Mutating a minibinder against a hydrogenase expression/formation protein

The target is a hydrogenase expression/formation protein from Pseudomonadota, or possibly one domain of it.

Target sequence: MSELLPAPDRSERLTERFSIMRDRYGYTLLDRDGFDRFIADPGACLILFAEELQKIPETWDLTVILPEAVTRLPIPVRVGILAPETARLLAARYGIRVWPALLVLRDGAYLGTVEGLKDWSAYSRLIPELLAAEPSRAPGIGIPVLNANASTSCH

The starting binder, 72 residues in three helices: MNFSPEQVEEIYEVIINAARRGSLGWLRRNAEFIARFFRAYEREGRRLLTEREFRFLERFVEEYEEEERRRR

Modelled complex:
């Protein structure tokens, strides 16, 4: 298997894949400013954190699996794509350490992440579970203020 | 199972990429989907995959199907 012909330049392959996802599914390619605007819009969204294929080849697989999972969702969900450079800049904000990853937000609020490539069928379960989660603070924003005022109001 | 021709090609690439990486655990955990997909699109697989890739996947699917028959 791995002794097959060398693959083409993988960075071009990833860029081509993003164009297909944009054109076929209406997904949005995001730079840093675009990311901030994208998540500020109301509603649920998913953000793909991609990495270069020579580093993390599983990124390709998620670009195929994700649209299949999204098409089956019972609600409309916007999908944004962060190319590797931008994904690396934003990863710490959301505590992302394993690629490829999905970030799930609603109305700008953090709902959770899926890190690393999961089983094909798991996305039909994991994405709806995160979409139903209670909003919370993003885990990695700046400083790990461990518990300083973790006690919350009692409602 | 109803995938477009483009999707069929892309899904075969996902499966073969997992095999190329040696991700046998992933393949086994997804064996039911892979087997159903392979049988539904076997002709396309013969056209799209190399002979070595096709035989690997065919053997993988046959082993899964044999295991399923034993469970009955």
């Amino acid at each position: 298997m791995s002794e097959l012909l060398p693959a083409p330049d993988r960075s071009e392959r990833l860029t081509e894949r993003f164009s297909i996802m944009r054109d076929r599914y209406g997904y949005t390619l995001l730079d840093r400013d675009g990311f901030d605007r994208f998540i500020a819009d109301p509603g649920a969204c998913l953000i793909l954190f991609a990495e270069e294929l020579q580093k993390i080849p599983e990124t390709w697989d998620l670009t195929v699996i994700l649209p299949e999972a999204v098409t089956r969702l019972p609600i409309p969900v916007r999908v944004g794509i962060l190319a590797p450079e931008t994904a690396r800049l934003l990863a710490a904000r959301y505590g992302i350490r394993v690629w490829p990853a999905l970030l799930v937000l609603r109305d700008g609020a953090y709902l959770g992440t899926v890190e690393g490539l999961k089983d094909w069928s798991a996305y039909s379960r994991l994405i709806p579970e995160l979409l139903a989660a209670e909003p919370s603070r993003a885990p990695g924003i700046g400083i790990p203020v461990l518990n300083a005022n973790a006690s919350t109001s009692c409602h | 199972m109803n995938f477009s021709p483009e999707q069929v090609e892309e899904i075969y690439e996902v499966i073969i990429n997992a095999a190329r990486r040696g991700s046998l655990g992933w393949l086994r955990r997804n064996a039911e989907f892979i087997a159903r997909f392979f049988r539904a699109y076997e002709r396309e697989g013969r056209r799209l995959l190399t002979e070595r890739e096709f035989r690997f996947l065919e053997r993988f699917v046959e082993e899964y199907e044999e295991e399923e028959r034993r469970r009955r």

The site on the target is largely helical. It includes basic Arg17 and Arg24, a stretch mixing acidic Glu58, Asp61 and Glu68 with nonpolar Trp60 and Val64, a loop leading through Asp119 to Trp120, and the N-terminal tail. Nothing here has been measured: all structures and effects on binding are computed predictions.

Each step mutates the parent sequence, meaning the best binder so far, and its mutations carry forward only if the variant improves on that parent. Below, residues belong to the binder unless assigned to the target.

Step 1. Does W26S+R52K undermine what the parent sequence already does well?

Prediction: Yes, it undermines binding. In the parent, Trp26 on helix 2 hydrogen-bonds to the backbone of target Lys118, and Arg52 on helix 3 forms a salt bridge with target Glu3. The variant cannot be placed reliably on the target. Lysine keeps the charge, whereas serine gives up a whole ring system, so W26S is the likelier cause, though it is not isolated.

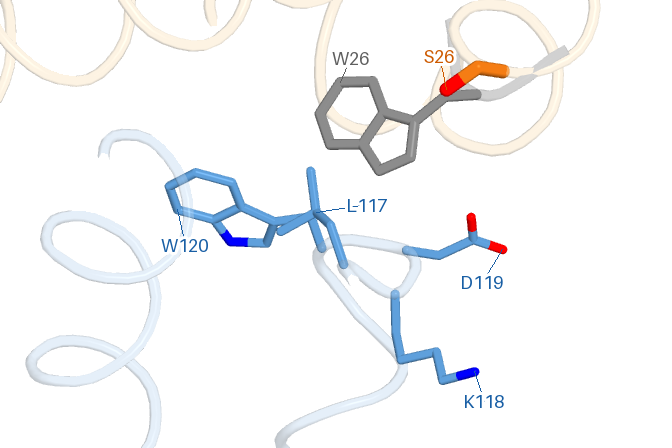
W26S overlaid on the parent pose near target Lys118 and Trp120, with the old side chain gray, the new one orange and target residues blue. Only one of the repeated predictions is pictured each time, with dashes for its possible hydrogen bonds; the discussion ignores those that don't recur across predictions.

Step 2. Should F3Y+I15F+S23K be considered a gain-of-binding variant?

Prediction: Yes, it gains a great deal and becomes the parent sequence. In a loop, Tyr3 keeps the ring contact with target Glu68 and adds a hydrogen bond to it. Phe15 on helix 1 reaches target Trp120, and Lys23 in another loop pairs with target Glu58, where isoleucine and serine made no lasting contact. Val14 also gains contact with target Trp120. Hydrogen bonding, nonpolar burial and charge pairing may all contribute.

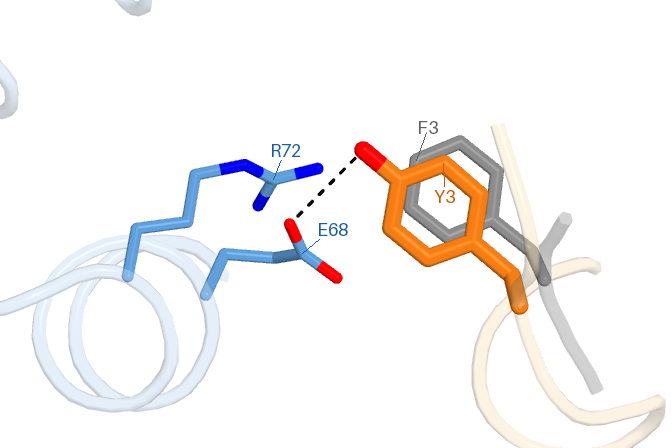
F3Y beside target Glu68 and Arg72.

Step 3. Is the E10A+E13D+R29L variant a stronger binder?

Prediction: No, it is much weaker. On helix 1, Ala10 still meets target Val64 but loses the salt bridges to target Arg17 and Arg24, while the shorter Asp13 loses target Arg13 and only grazes target Trp60. On helix 2, Leu29 touches target Asp119 without arginine's charge pairing. The binder shifts, and Phe15 leaves target Trp120. Removing so many salt bridges together probably explains the drop.

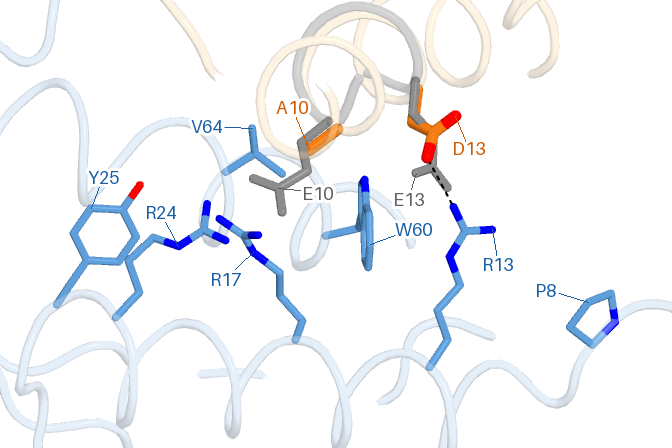
E10A+E13D among target Arg13, Arg17, Arg24, Trp60 and Val64.

Step 4. Does E6W+A19W raise, lower or preserve binding to the target?

Prediction: It lowers it. Both positions are on helix 1. Trp6 lies against target Arg24 as glutamate did, and position 19 has no consistent partner before or after. The contacts do not explain the decline, though removing a negative charge near an arginine could matter.

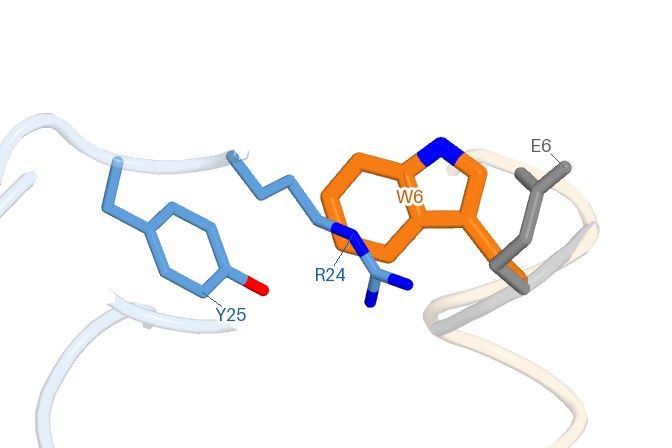
E6W beside target Arg24 and Tyr25.

Step 5. Would P5E+N30S+E62R be a gain or a loss for binding?

Prediction: A large loss, with no dependable bound arrangement. The parent's Asn30, on helix 2, rests against target Asp119 and hydrogen-bonds both to it and to the backbone of target Trp120. Pro5 on helix 1 and Glu62 on helix 3 have no regular target partners, but changing them could affect the fold. The three effects cannot be separated here.

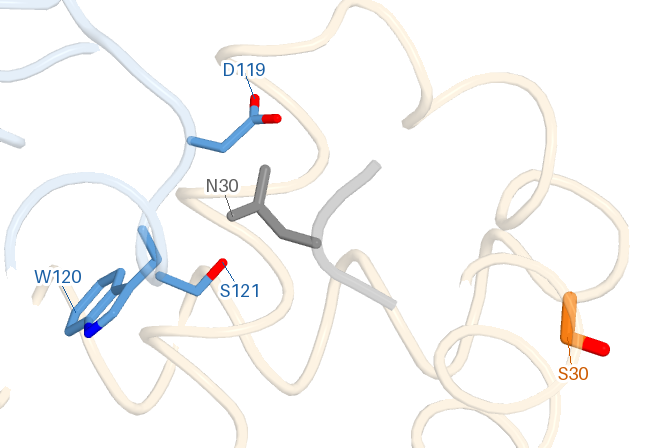
N30S overlaid on the parent pose near target Asp119, Trp120 and Ser121.

Step 6. Would you expect I16S+K23R to help this binder engage the target?

Prediction: No, it should hinder engagement. Arg23 pairs with target Asp61, whereas lysine paired with target Glu58. The binder moves, and although Asn17 gains a hydrogen bond to target Asp61, Arg21 loses its salt bridge there and Phe15 loses target Trp120. The two arginines may compete for one acid. Position 16 on helix 1 stays out of steady contact, so any effect there is probably indirect.

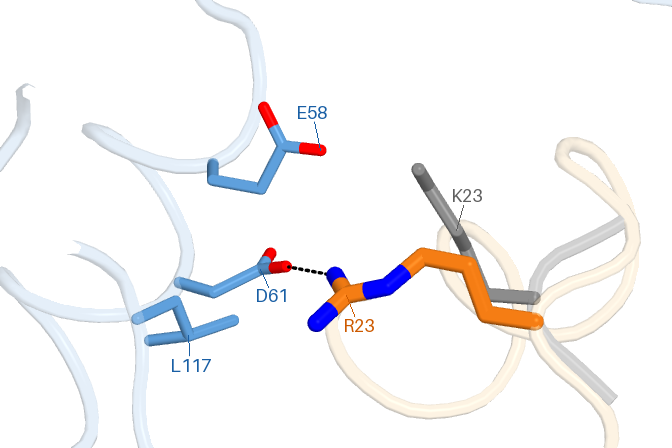
K23R with target Glu58, Asp61 and Leu117.

Step 7. Does P5E+N30S undermine what the parent sequence does well?

Prediction: Yes, it undermines binding severely. The variant again has no clear position on the target, so the loss in step 5 does not require E62R. The cause could be the altered contacts with target Asp119 and Trp120, the removal of proline near the start of helix 1, or the combination.

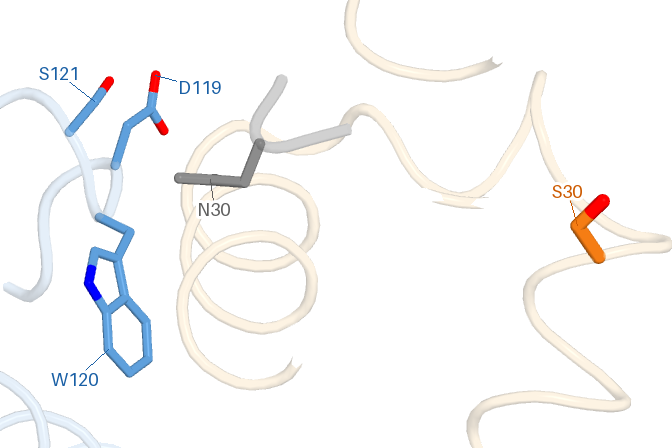
N30S superimposed on the parent pose beside target Asp119 and Trp120.

Step 8. Should Y3F+E13T+N30R count as a gain-of-binding variant?

Prediction: No, it loses binding heavily, and its placement is uncertain. Phe3 lacks the hydroxyl for hydrogen bonding to target Glu68. Threonine cannot reproduce the salt bridge to target Arg13 made by Glu13, which also lay against target Trp60. Arginine may be too long for asparagine's place beside the backbone of target Trp120. Any of these could contribute.

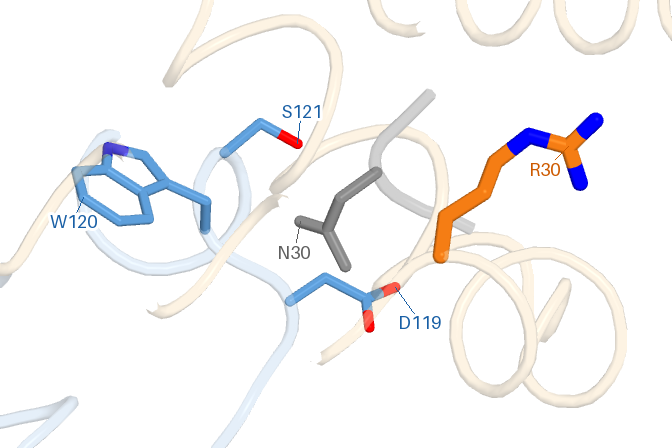
N30R overlaid on the parent pose near target Asp119 and Trp120.

Step 9. Is the E10Q+F33S variant a stronger binder?

Prediction: No, it is far weaker, and no convincing complex emerges. Glutamine keeps the size of Glu10 but lacks the charge that complements target Arg17 and Arg24. On helix 2, serine removes the ring that Phe33 sets against target Trp120. The variant plausibly loses a charged anchor and a nonpolar one at once.

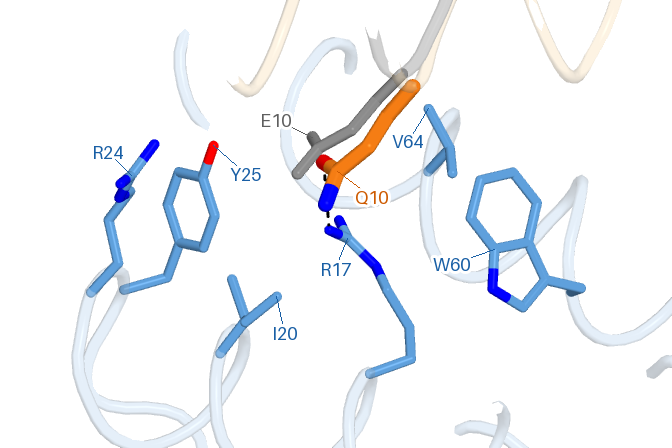
E10Q with target Arg17, Arg24 and Val64.

Step 10. Does L24W+L48F raise, lower or preserve binding?

Prediction: It raises it, and this variant becomes the parent sequence. Neither of these helix 2 positions holds a target contact before or after. Elsewhere, Asn17 gains a hydrogen bond to target Asp61, Arg21 settles against target Glu58 and Trp26 against target Asp119, while Lys23 loses its salt bridge. The larger aromatic residues may adjust the binder's own packing and thereby its binding face.

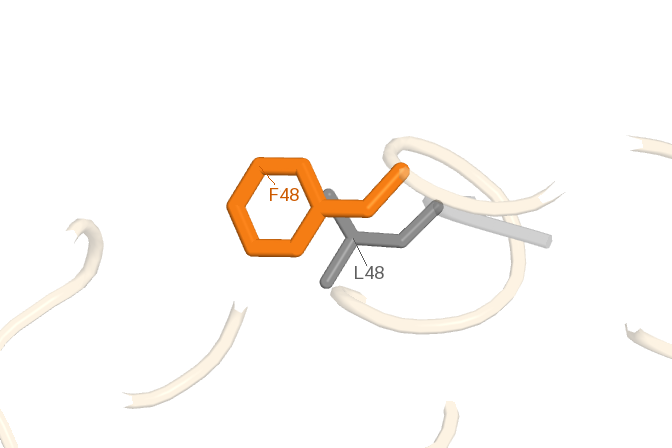
L48F, with no target residue near enough to draw.

Step 11. Would E32P+R59S be a gain or a loss for binding?

Prediction: A large loss, leaving the bound position unresolved. Neither Glu32 nor Arg59, on helix 3, consistently touches the target in the parent, so direct contacts offer no explanation. Position 32 lies within helix 2, however, where proline would remove a backbone hydrogen bond and could distort the segment carrying Asn30 and Phe33.

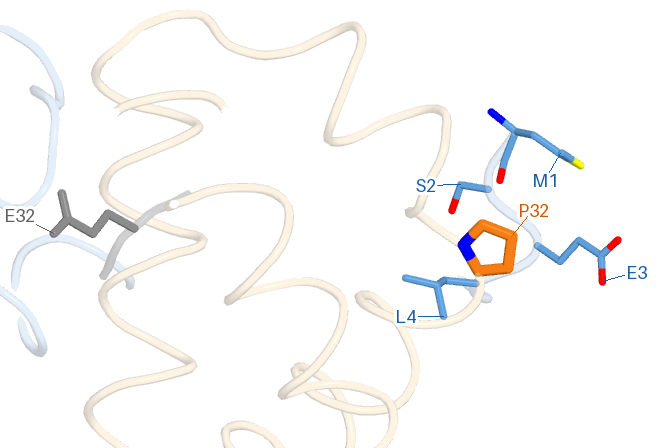
E32P overlaid on the parent pose near target Met1 through Leu4.

Step 12. Would you expect Y3F+F15L+R52E to help the binder engage the target?

Prediction: No, it should hinder engagement. Phe3 stays against target Glu68 but loses the hydrogen bond that tyrosine makes in this parent, to target Arg72. The smaller Leu15 no longer reaches target Trp120. Glu52 gives up arginine's contacts with target Glu3 and Leu4, perhaps through charge repulsion. Lys23 regains target Glu58, but Asn17, Arg20 and Arg21 each lose a contact.

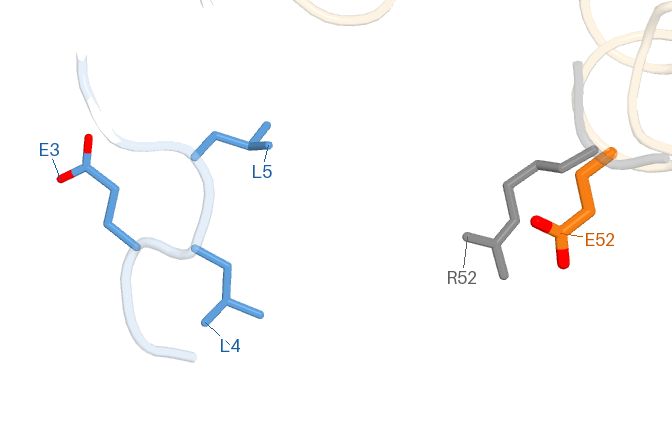
R52E beside target Glu3, Leu4 and Leu5.

Step 13. Does N17K+N30V undermine what the parent sequence already achieves?

Prediction: Yes, it greatly undermines binding, and no reliable pose remains. Asn17 on helix 1 hydrogen-bonds to target Asp61 in the parent, and lysine, despite its complementary charge, may fit poorly there. Valine's side chain cannot replace the hydrogen bond from Asn30 to the backbone of target Trp120, and its branching is unfavorable in a helix.

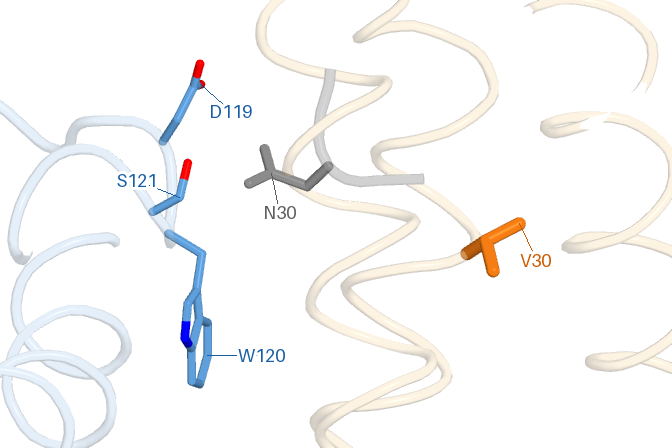
N30V overlaid on the parent pose near target Asp119 and Trp120.

Step 14. Should E10K+R21Y+F33N be considered a gain-of-binding variant?

Prediction: No, binding falls sharply and the complex is poorly defined. Lys10 brings a positive charge to where glutamate paired with target Arg17 and Arg24. On helix 1, tyrosine replaces an arginine that bridges to target Asp61 and hydrogen-bonds to the backbone of target Pro57. Asn33 removes a ring from beside target Trp120. Three parts of the interface probably suffer together.

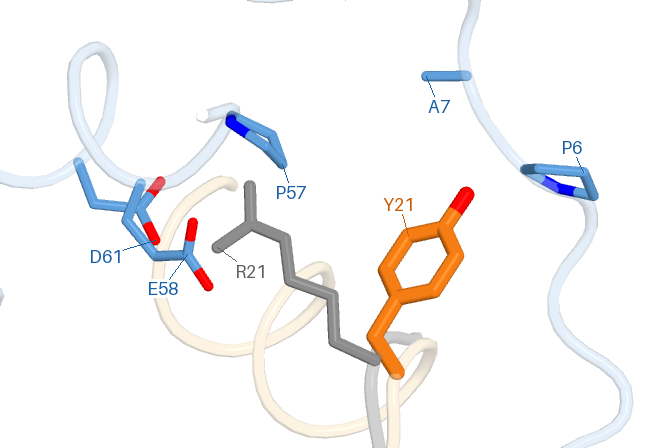
R21Y overlaid on the parent pose near target Pro57, Glu58 and Asp61.

Step 15. Is the Q7T+E10K+R21V variant a stronger binder?

Prediction: No, it is much weaker, with no trustworthy placement even though Phe33 is retained. Threonine may be too short to keep the hydrogen bond from Gln7, on helix 1, to target Glu68. Lys10 would again face the target's arginines, and Val21 has no charge to offer target Asp61.

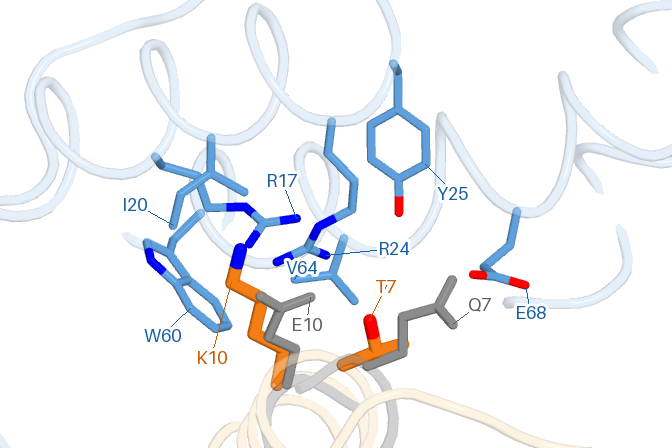
Q7T+E10K overlaid on the parent pose near target Arg17, Arg24, Tyr25 and Glu68.

Step 16. Does R20Y+W24F+N30S raise, lower or preserve binding?

Prediction: It lowers it greatly, leaving the binder's position in doubt. In the parent, Arg20 on helix 1 hydrogen-bonds to the backbone of target Leu5 and lies against target Pro6, a hold on the tail that tyrosine may not reproduce. Trp24 has no steady target partner but could matter for the fold. Ser30 shortens the side chain facing target Asp119 and Trp120. No single mutation can be blamed.

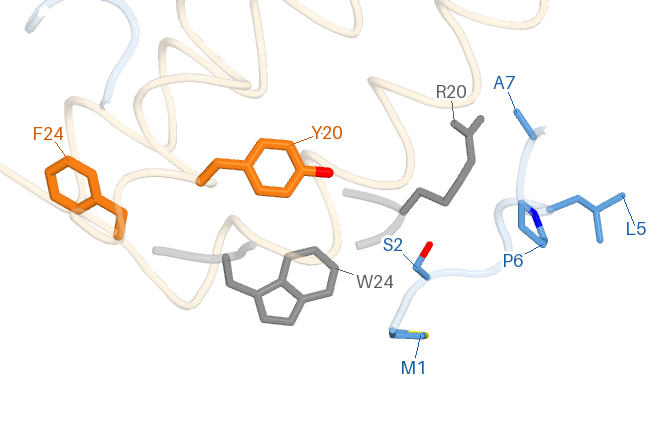
R20Y+W24F overlaid on the parent pose near target Leu5, Pro6 and Ala7.

Step 17. Would E6L+N30Q be a gain or a loss for binding?

Prediction: Neither one, so the parent sequence stays. Leu6 only brushes target Arg24, as glutamate did. Gln30 preserves asparagine's contacts and adds a hydrogen bond to target Asp119, suggesting that a slightly longer amide fits. Lys23 regains target Glu58 and Trp26 meets target Leu117, but Tyr3 and Asn17 each lose a hydrogen bond, so the changes may cancel.

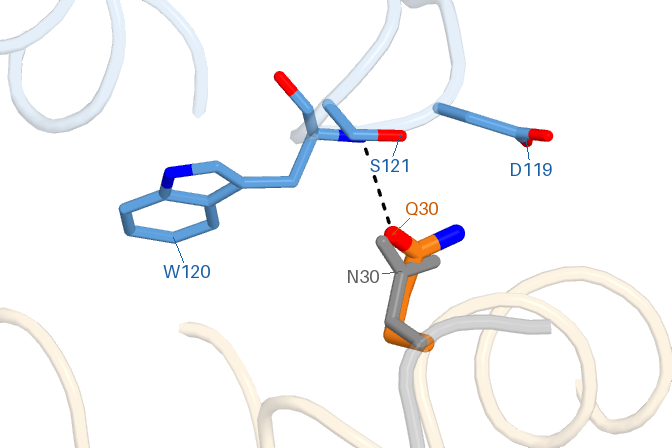
N30Q beside target Asp119, Trp120 and Ser121.

Step 18. Would you expect E10W+F33L to help the binder engage the target?

Prediction: No, it should hinder engagement badly, and no well-defined complex results. Tryptophan puts uncharged bulk where Glu10 bridges to target Arg17 and Arg24. Leu33 remains nonpolar but lacks phenylalanine's flat face for target Trp120. The lost salt bridges are a plausible cause, though leucine's share is unknown.

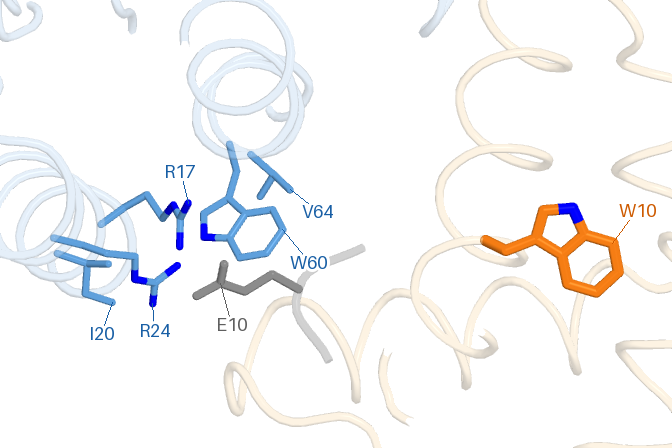
E10W overlaid on the parent pose near target Arg17, Arg24 and Val64.

Step 19. Does G25D+N30S+Y64F undermine what the parent sequence does well?

Prediction: No, it builds on it, and the mutations are kept. Ser30 loses asparagine's packing against target Asp119 but retains the hydrogen bond to the backbone of target Trp120. Positions 25 on helix 2 and 64 on helix 3 make no lasting target contact, yet Lys23 recovers target Glu58 and Trp26 gains target Leu117. Replacing glycine might steady helix 2, though no mutation is isolated. N30S also appears in three large predicted losses, so those outcomes seem to depend on the accompanying mutations.

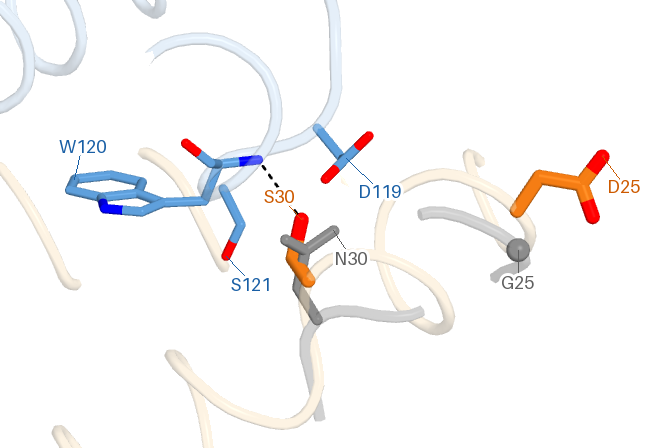
G25D+N30S with target Asp119, Trp120 and Ser121.

The best design overall comes from step 19 and is predicted to bind far better than the start. It carries F3Y+I15F+S23K+L24W+G25D+N30S+L48F+Y64F.

Final sequence: MNYSPEQVEEIYEVFINAARRGKWDWLRRSAEFIARFFRAYEREGRRFLTEREFRFLERFVEEFEEEERRRR

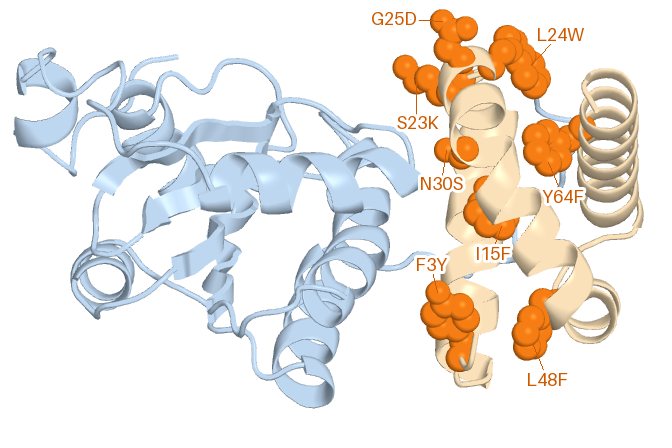
The whole final complex, with the target pale blue, the binder pale orange and side chains that differ from the start as orange spheres.

The predictions favor a nonpolar cluster around target Trp120, built from Ile11, Val14 and the aromatic Phe15, Trp26 and Phe33. Beside it, they favor a neutral polar residue at position 30 that can hydrogen-bond to the target backbone, as asparagine, glutamine and serine each do in a suitable background.

Around this cluster, they favor matched charges: Glu10 for target Arg17 and Arg24, Arg21 for target Asp61, Lys23 for target Glu58, and Arg52 for target Glu3. Tyr3, Gln7 and Asn17 add hydrogen bonds to target Glu68, Tyr25 and Asp61, respectively. Aromatic residues at 24 and 48, introduced together, appear to help indirectly.

Because every step combines mutations, the warnings are inferences. The predictions most consistently disfavor removing the negative charge at position 10. They also argue against shrinking the aromatic residues around target Trp120, replacing Arg21, using arginine at 23, using valine or arginine at 30, and putting proline inside helix 2.